Reading a nanobody interface on a Bdellovibrio Ig-like protein

The target, a HYDIN/VesB/CFA65-like Ig-like domain-containing protein from Bdellovibrio, possibly one domain of it: MKALLFAFLTTLAVSSAHAEEINPVGGTEVIYMGLGSAPYNGTARGSLQLKNTGDQDITKIVWDIKGMGFSAQDNCPTVLKPGKSCQIFVTYWNTFAGPASGTLLVWTSDKNYRVNLSAYGQEPIRPPNPPVPPRFP

The starting nanobody (VHH): QVKLQESGGGLVQPGESLTLSCAVSVRIEDLLSVGWYRQAPGKQREMVASIIFNGYEIYLDSVKGRFTVSRDNTKNTVKLQMNSLKPEDTAIYYCNAREDDDDIKVHYWGQGTQVTVSS

Backbone model:
């Protein structure tokens, strides 16, 4: 049942970053976000704050995430008014150990963001070798 | 609130083409995104292609260059042109829309249309 615990219902959209490298209209801000290390079968987390620093409402916010182990959720309202903020929360679930990379693409009525994600999955704790049986002549 | 109806599925040979169509019950320009997902037996549903409200297109890596998603806002339809079909493309294809309904983000789904590529 462990797979259900991590909302691996993360965006079904995501398989590879290179397929989505379309040229954005109106410019795209590129951000780098490191989530740090996750224990084996554990998680690492981070968040992106979206703040409306303009004087117009942001009326549409949608995102997609890709990269094995990466998922996201948000608390963003339908309309993000000037001066207000919301967050997109990113989780990396470590099932393969080693470095991990992903991409969070965020589209808004104001601005677009490409968030390059990184994480590191720790190795499983290796059990001790079993005792070697005695050799008998 | 958003109703989606797919058509155009069927049985084809490898290398052939199909066009899927989806009728959308609301103005597409009012939605966050429209697109296509698929689900093969025993597998999780996956995005195949999507068009964002601002015109960006997203494709599953394995279909890029073979599939093209498009929308016609005057006819409220979304299409998926599928070329060079392979047996691994066999799945139920679902039209999908995303909407932000009063601070609640929602996916809407059609009933699905079967695409079978014989091996």
């Amino acid at each position: 049942m462990k797979a259900l615990l991590f909302a691996f219902l993360t965006t079904l959209a995501v398989s590879s970053a290179h397929a989505e490298e379309i040229n954005p209209v109106g410019g795209t801000e590129v951000i780098y976000m490191g989530l740090g290390s996750a224990p084996y079968n554990g998680t690492a987390r981070g968040s992106l704050q979206l703040k409306n620093t303009g004087d117009q409402d942001i009326t549409k916010i949608v995102w997609d995430i890709k990269g094995m182990g990466f998922s996201a959720q948000d608390n963003c309202p339908t309309v993000l008014k000037p001066g207000k903020s919301c967050q997109i929360f990113v989780t990396y679930w470590n099932t393969f150990a080693g470095p991990a990379s992903g991409t969070l693409l965020v589209w808004t009525s104001d601005k677009n963001y490409r968030v390059n994600l990184s994480a590191y999955g720790q190795e499983p704790i290796r059990p001790p070798n079993p005792p070697v049986p005695p050799r008998f002549p | 609130q958003v109703k989606l109806q797919e058509s155009g599925g069927g049985l084809v040979q490898p290398g052939e083409s199909l066009t899927l169509s989806c009728a959308v019950s609301v103005r597409i320009e009012d939605l966050l995104s429209v697109g296509w997902y698929r689900q093969a037996p025993g597998k999780q549903r996956e995005m195949v292609a999507s068009i964002i409200f601002n015109g960006y297109e997203i494709y599953l890596d394995s279909v890029k260059g073979r599939f093209t998603v498009s929308r016609d806002n005057t006819k409220n339809t979304v299409k998926l042109q599928m070329n060079s079909l392979k047996p691994e493309d066999t799945a139920i294809y679902y039209c999908n829309a995303r909407e932000d309904d009063d601070d609640i983000k929602v996916h809407y789904w059609g009933q699905g249309t079967q695409v079978t590529v014989s091996s």

The site spans target strands bearing Val62, Asp64, Asp74 and Trp107, and loops bearing Lys60 and Thr78. The binder's CDR1 lies by Lys60, its CDR2 covers Trp107, and its CDR3 reaches the two aspartates and Thr78. Numbering runs sequentially along each chain, not by an antibody scheme. All structures and outcomes here are model predictions, not measurements. Each variant changes the working design, the best binder so far.

Is the F53W variant predicted to out-bind the starting design?

Result: No, it falls far short. In CDR2, Phe53 rests against the target's Lys60, Val62, Trp107, Thr108 and Ser109. With tryptophan the model finds no reliable placement, perhaps because the larger ring fits poorly in these surroundings.

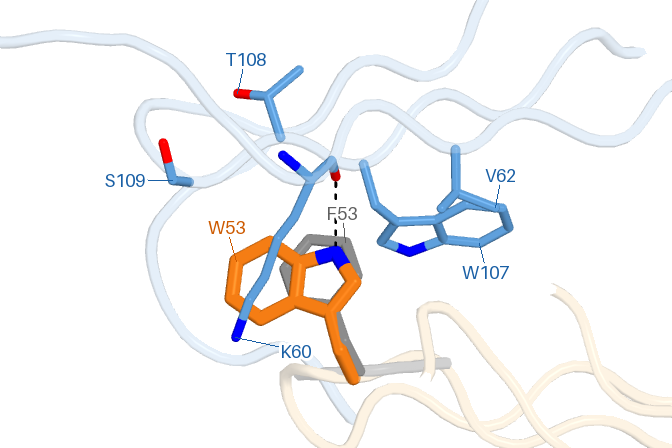
F53W beside target Lys60, Val62 and Trp107, with the old side chain gray, the new one orange and target residues blue. Here and below, any dashes link polar atoms that lie close in one sampled model; the text follows the consensus of the predictions, so the two can differ.

Does D102G improve predicted binding?

Result: No, it makes it much worse. Asp102 in CDR3 only grazes the target's Thr78, so contacts hardly explain why the pose becomes uncertain. Glycine may make the loop too flexible.

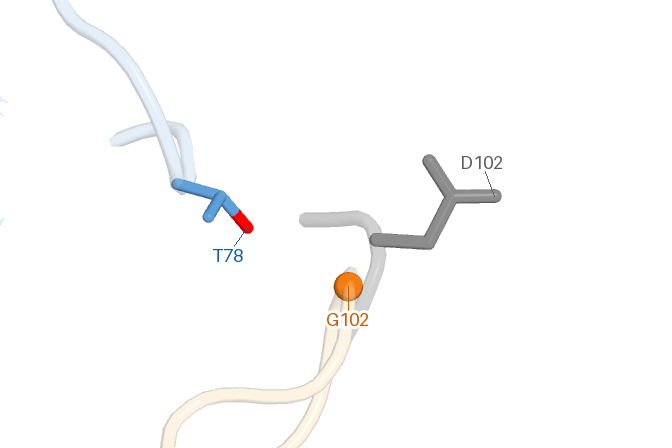
D102G beside target Thr78.

Is F53L likely to strengthen binding?

Result: No, it probably weakens it greatly, and no dependable pose emerges. Leucine is hydrophobic but may lack the flat ring needed to cover the target's Lys60 to Ser109 patch.

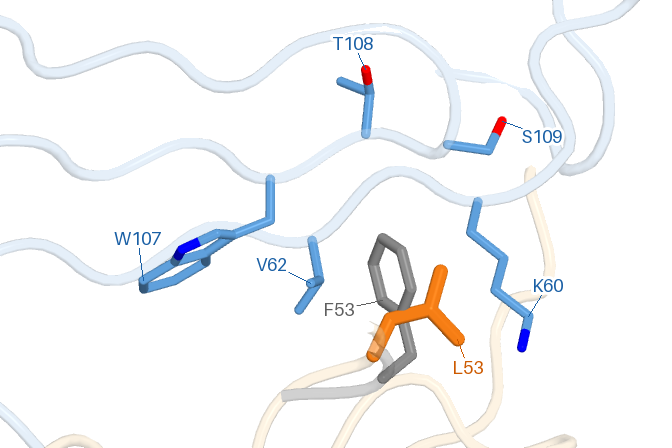
F53L laid onto the earlier pose, near target Lys60, Val62 and Trp107.

Is a variant with E29A, E57L, I58V and D100A expected to keep, gain or lose binding?

Result: Likely to lose a great deal. Beforehand, Glu29 makes a backbone hydrogen bond to target Lys60, Glu57 brushes Ile22, Ile58 leans on Trp107, and Asp100 hydrogen-bonds to Thr78. The variant cannot be placed confidently, and no single change can be blamed.

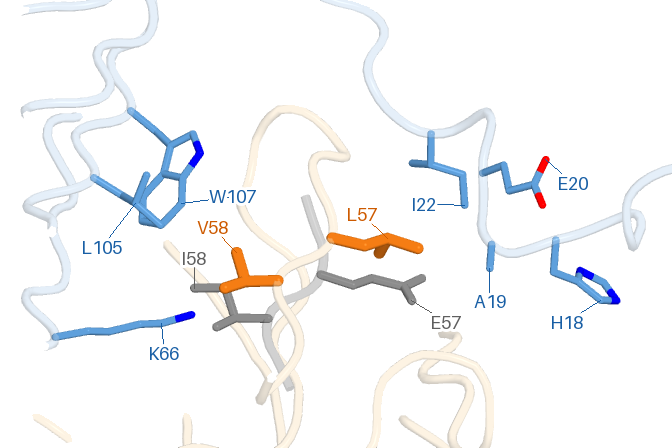
I58V and E57L near target Ile22, Leu105 and Trp107.

Is D30N predicted to improve on the working design?

Result: No, the two are roughly equal. Either CDR1 residue just skims the target's Lys60, suggesting this charge matters little. Binder Tyr56 also slips off target Ile22 and Pro24 without evident cost. The starting design stays.

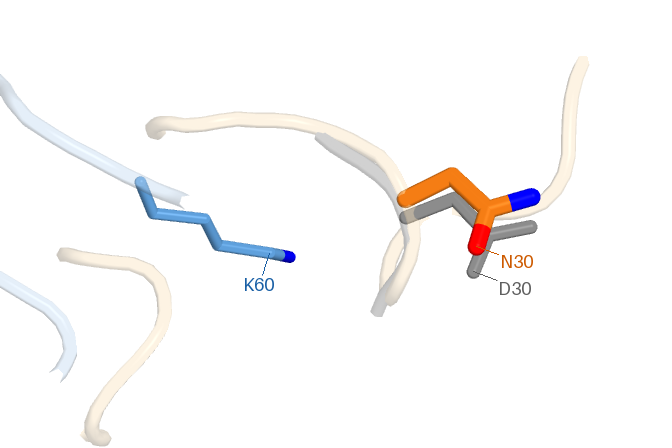
D30N beside target Lys60.

Can the I52S variant out-bind the working design in the model?

Result: No, it falls well short. Serine still touches the target's Trp107, and binder Ile58 even gains contact with Leu105, so the contacts alone do not explain the drop. A small polar side chain probably covers the indole ring less well than a branched hydrocarbon.

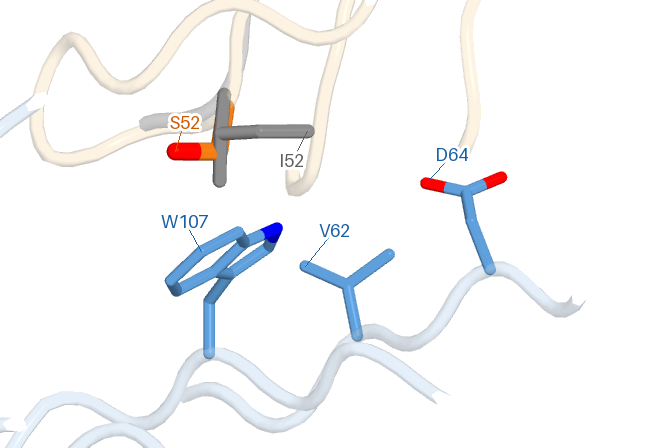
I52S near target Val62, Asp64 and Trp107.

Do I52V, F53W, I58V and D102K together improve predicted binding?

Result: Yes, and this becomes the working design. Val52 stays on the target's Trp107, while Val58 meets both Trp107 and Leu105. Trp53 gives up phenylalanine's contacts with Val62 and Trp107, but retains Lys60, Thr108 and Ser109 and hydrogen-bonds to the Lys60 backbone. Lys102 makes a backbone hydrogen bond to Thr78.

Elsewhere, binder Gln44 reaches target Trp93, and binder Met47 and Tyr59 reach Lys66, while the hydrogen bonds from binder Glu29, Asn54 and Asp100 disappear. Since F53W alone fares badly, context matters: the smaller valines may let CDR2 settle differently, though no change can be credited separately.

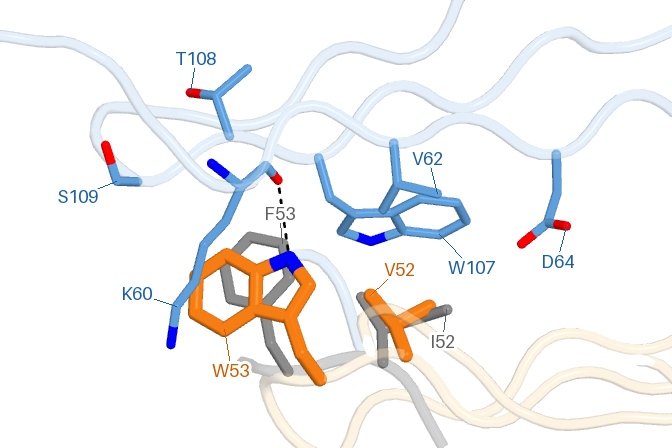
F53W and I52V near target Lys60, Trp107, Thr108 and Ser109.

Is R98K likely to strengthen binding?

Result: Yes, likely, and it is carried forward. Like arginine, this CDR3 lysine lies against target Val62, hydrogen-bonds to the Trp63 backbone and forms a salt bridge with Asp64. The difference appears at binder Lys105, which trades its bond to the target's Cys76 backbone for one to Ile61 and contact with Val62. The slimmer lysine may leave its neighbor more room.

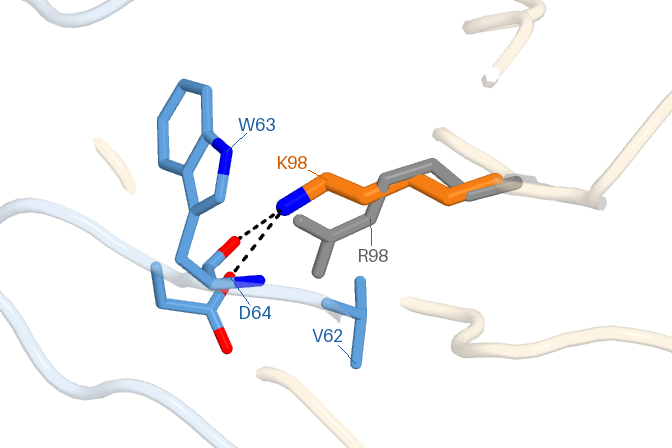
R98K beside target Val62, Trp63 and Asp64.

Should L32F, W53Y, Y56L and D100G together keep, gain or lose predicted binding?

Result: Likely to lose it heavily, with no trustworthy pose. The changes disturb Leu32 on target Lys60 and Val62, Trp53 on the Lys60 backbone, Tyr56 on Pro24, Val25 and Trp107, and Asp100 on Thr78. Their effects cannot be separated.

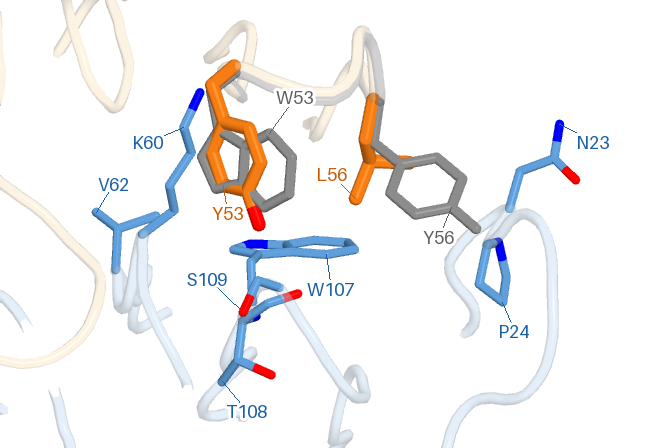
Y56L and W53Y laid onto the earlier pose, near target Pro24, Lys60 and Trp107.

Is the variant with L32F, S50I, N54L and Y59F a predicted improvement?

Result: No, a large step backward, and its placement is uncertain. Isoleucine cannot make Ser50's hydrogen bond to target Asp64, and phenylalanine may crowd Leu32's place by Val62. Asn54 only brushes target Trp107 and Asn112, and Tyr59 bonds to Lys66 through its backbone, making those changes less obvious suspects, though none is isolated.

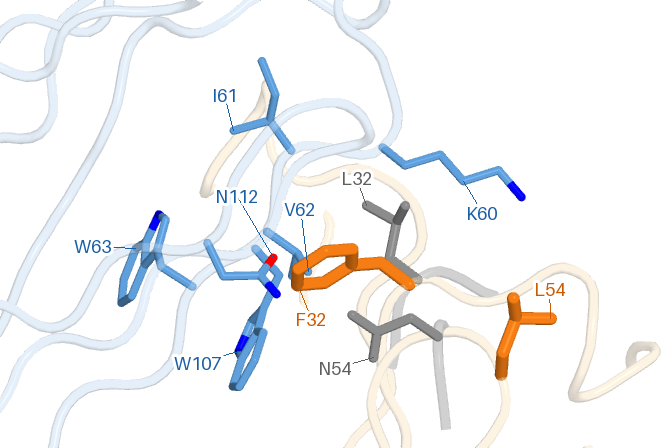
L32F and N54L laid onto the earlier pose, near target Lys60, Val62, Trp107 and Asn112.

Is the S33W variant expected to out-bind the working design?

Result: No, it falls far short. Ser33 in CDR1 scarcely meets target Val62, whereas tryptophan presses on Val62, Asp64 and Trp107. Binder Tyr37 and Asp103 gain hydrogen bonds, but Ser50 loses target Asp64, Gln44 loses Trp93 and Met47 loses Lys66. The bulky ring seems to push the binder out of its seat.

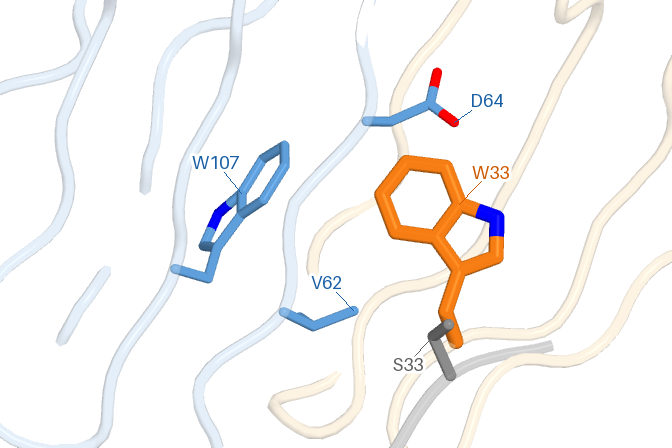
S33W near target Val62, Asp64 and Trp107.

Do Y56K, E99K and K105R together improve predicted binding?

Result: Yes, and all three join the working design. Lys56 keeps tyrosine's contact with target Trp107 but releases Pro24 and Val25. Position 99 has no lasting target contact before or after. Arg105 preserves lysine's contacts with target Ile61 and Val62 and its salt bridge with Asp74, and binder Gln44 gains a hydrogen bond to the Gly69 backbone. Added positive charge may suit the target's aspartates, but the credit cannot be divided.

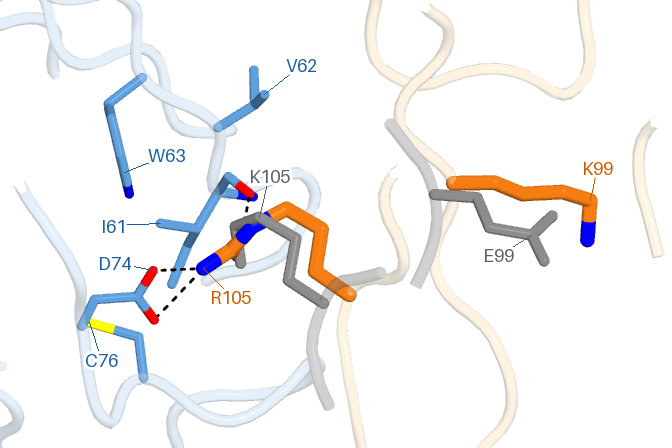
K105R and E99K near target Ile61, Val62 and Asp74.

Is D100L likely to strengthen binding?

Result: No, it probably weakens it sharply. Leucine touches target Thr78 as aspartate does, but binder Lys98 loses its bond to the Trp63 backbone, and Arg105 shifts from Ile61 and Val62 to Cys76. A new bond from binder Tyr37 to target Asp64 evidently does not compensate. Asp100 may help hold CDR3 in shape.

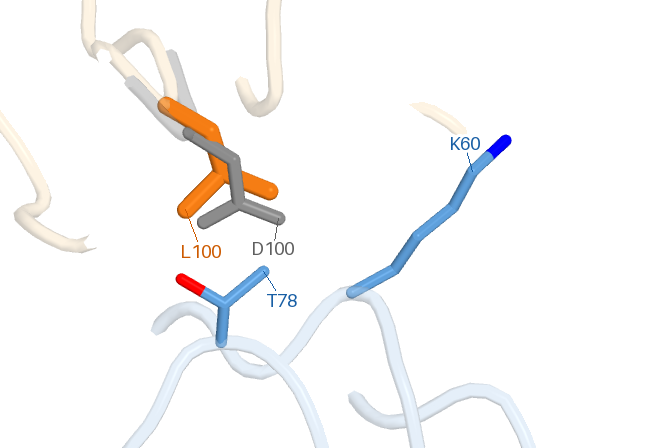
D100L near target Lys60 and Thr78.

Are L32I, S33G, K98Q and R105K together expected to keep, gain or lose binding?

Result: Likely to lose much of it, with no settled pose. Positions 32 and 33 alter the CDR1 surface facing target Val62, while position 105 returns to a lysine that earlier pairs with Asp74. Neutral Gln98 cannot form the salt bridge with target Asp64, a plausible but unproven cause.

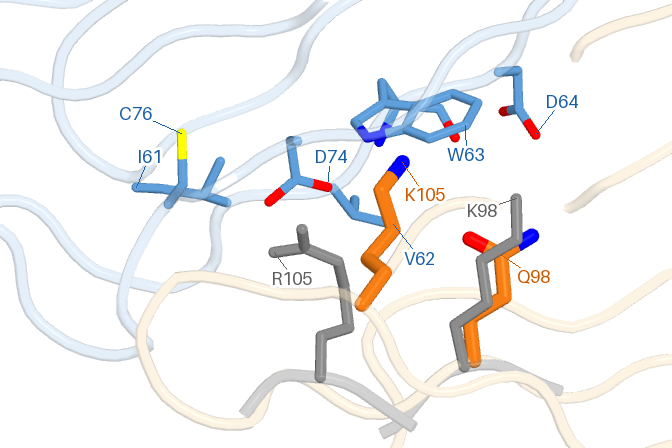
R105K and K98Q laid onto the earlier pose, near target Val62, Asp64 and Asp74.

Is the variant with S33Y, V52W, W53I and Y59N predicted to be an improvement?

Result: No, a major step backward, and the model cannot place it reliably. Large rings replace Ser33 and Val52 beside target Val62 and Trp107, isoleucine cannot supply an indole hydrogen bond to Lys60, and Asn59 replaces the residue whose backbone holds Lys66. Crowding and lost contacts may both contribute.

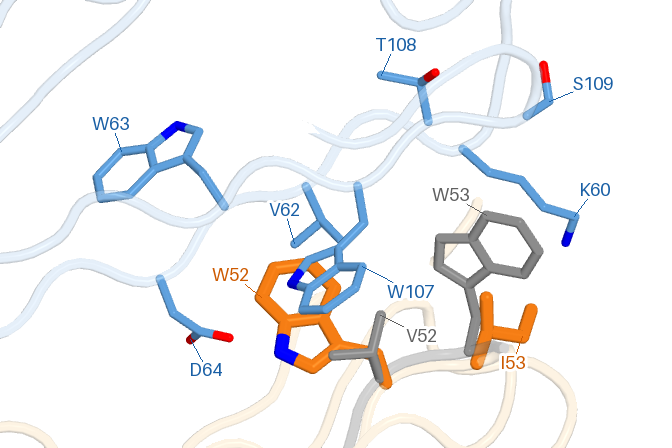
W53I and V52W laid onto the earlier pose, near target Lys60, Val62 and Trp107.

The best design carries I52V, F53W, Y56K, I58V, R98K, E99K, D102K and K105R. It has a confidently modelled interface and is predicted to bind far better than the start: QVKLQESGGGLVQPGESLTLSCAVSVRIEDLLSVGWYRQAPGKQREMVASIVWNGKEVYLDSVKGRFTVSRDNTKNTVKLQMNSLKPEDTAIYYCNAKKDDKDIRVHYWGQGTQVTVSS

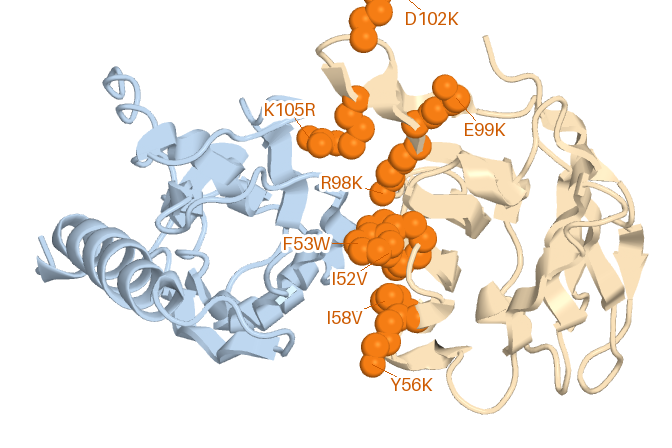
The whole final complex, with the target pale blue, the binder pale orange and side chains that differ from the start as orange spheres.

For this target, the predictions favor positive side chains at binder positions 98 and 105, paired with target Asp64 and Asp74, with lysine preferred at 98. They favor compact hydrophobic residues at 52 and 58 over target Trp107, and an aromatic at 53 by Lys60, with tryptophan succeeding only alongside other changes. The best design also retains Leu32 against target Val62, Ser50 bonded to Asp64, and framework contacts with Trp93 and Lys66. The predictions discourage bulk at binder position 33, serine at 52, leucine at 53 or 100, and glycine at 102. Extra contacts at one position are no gain if they unseat the rest.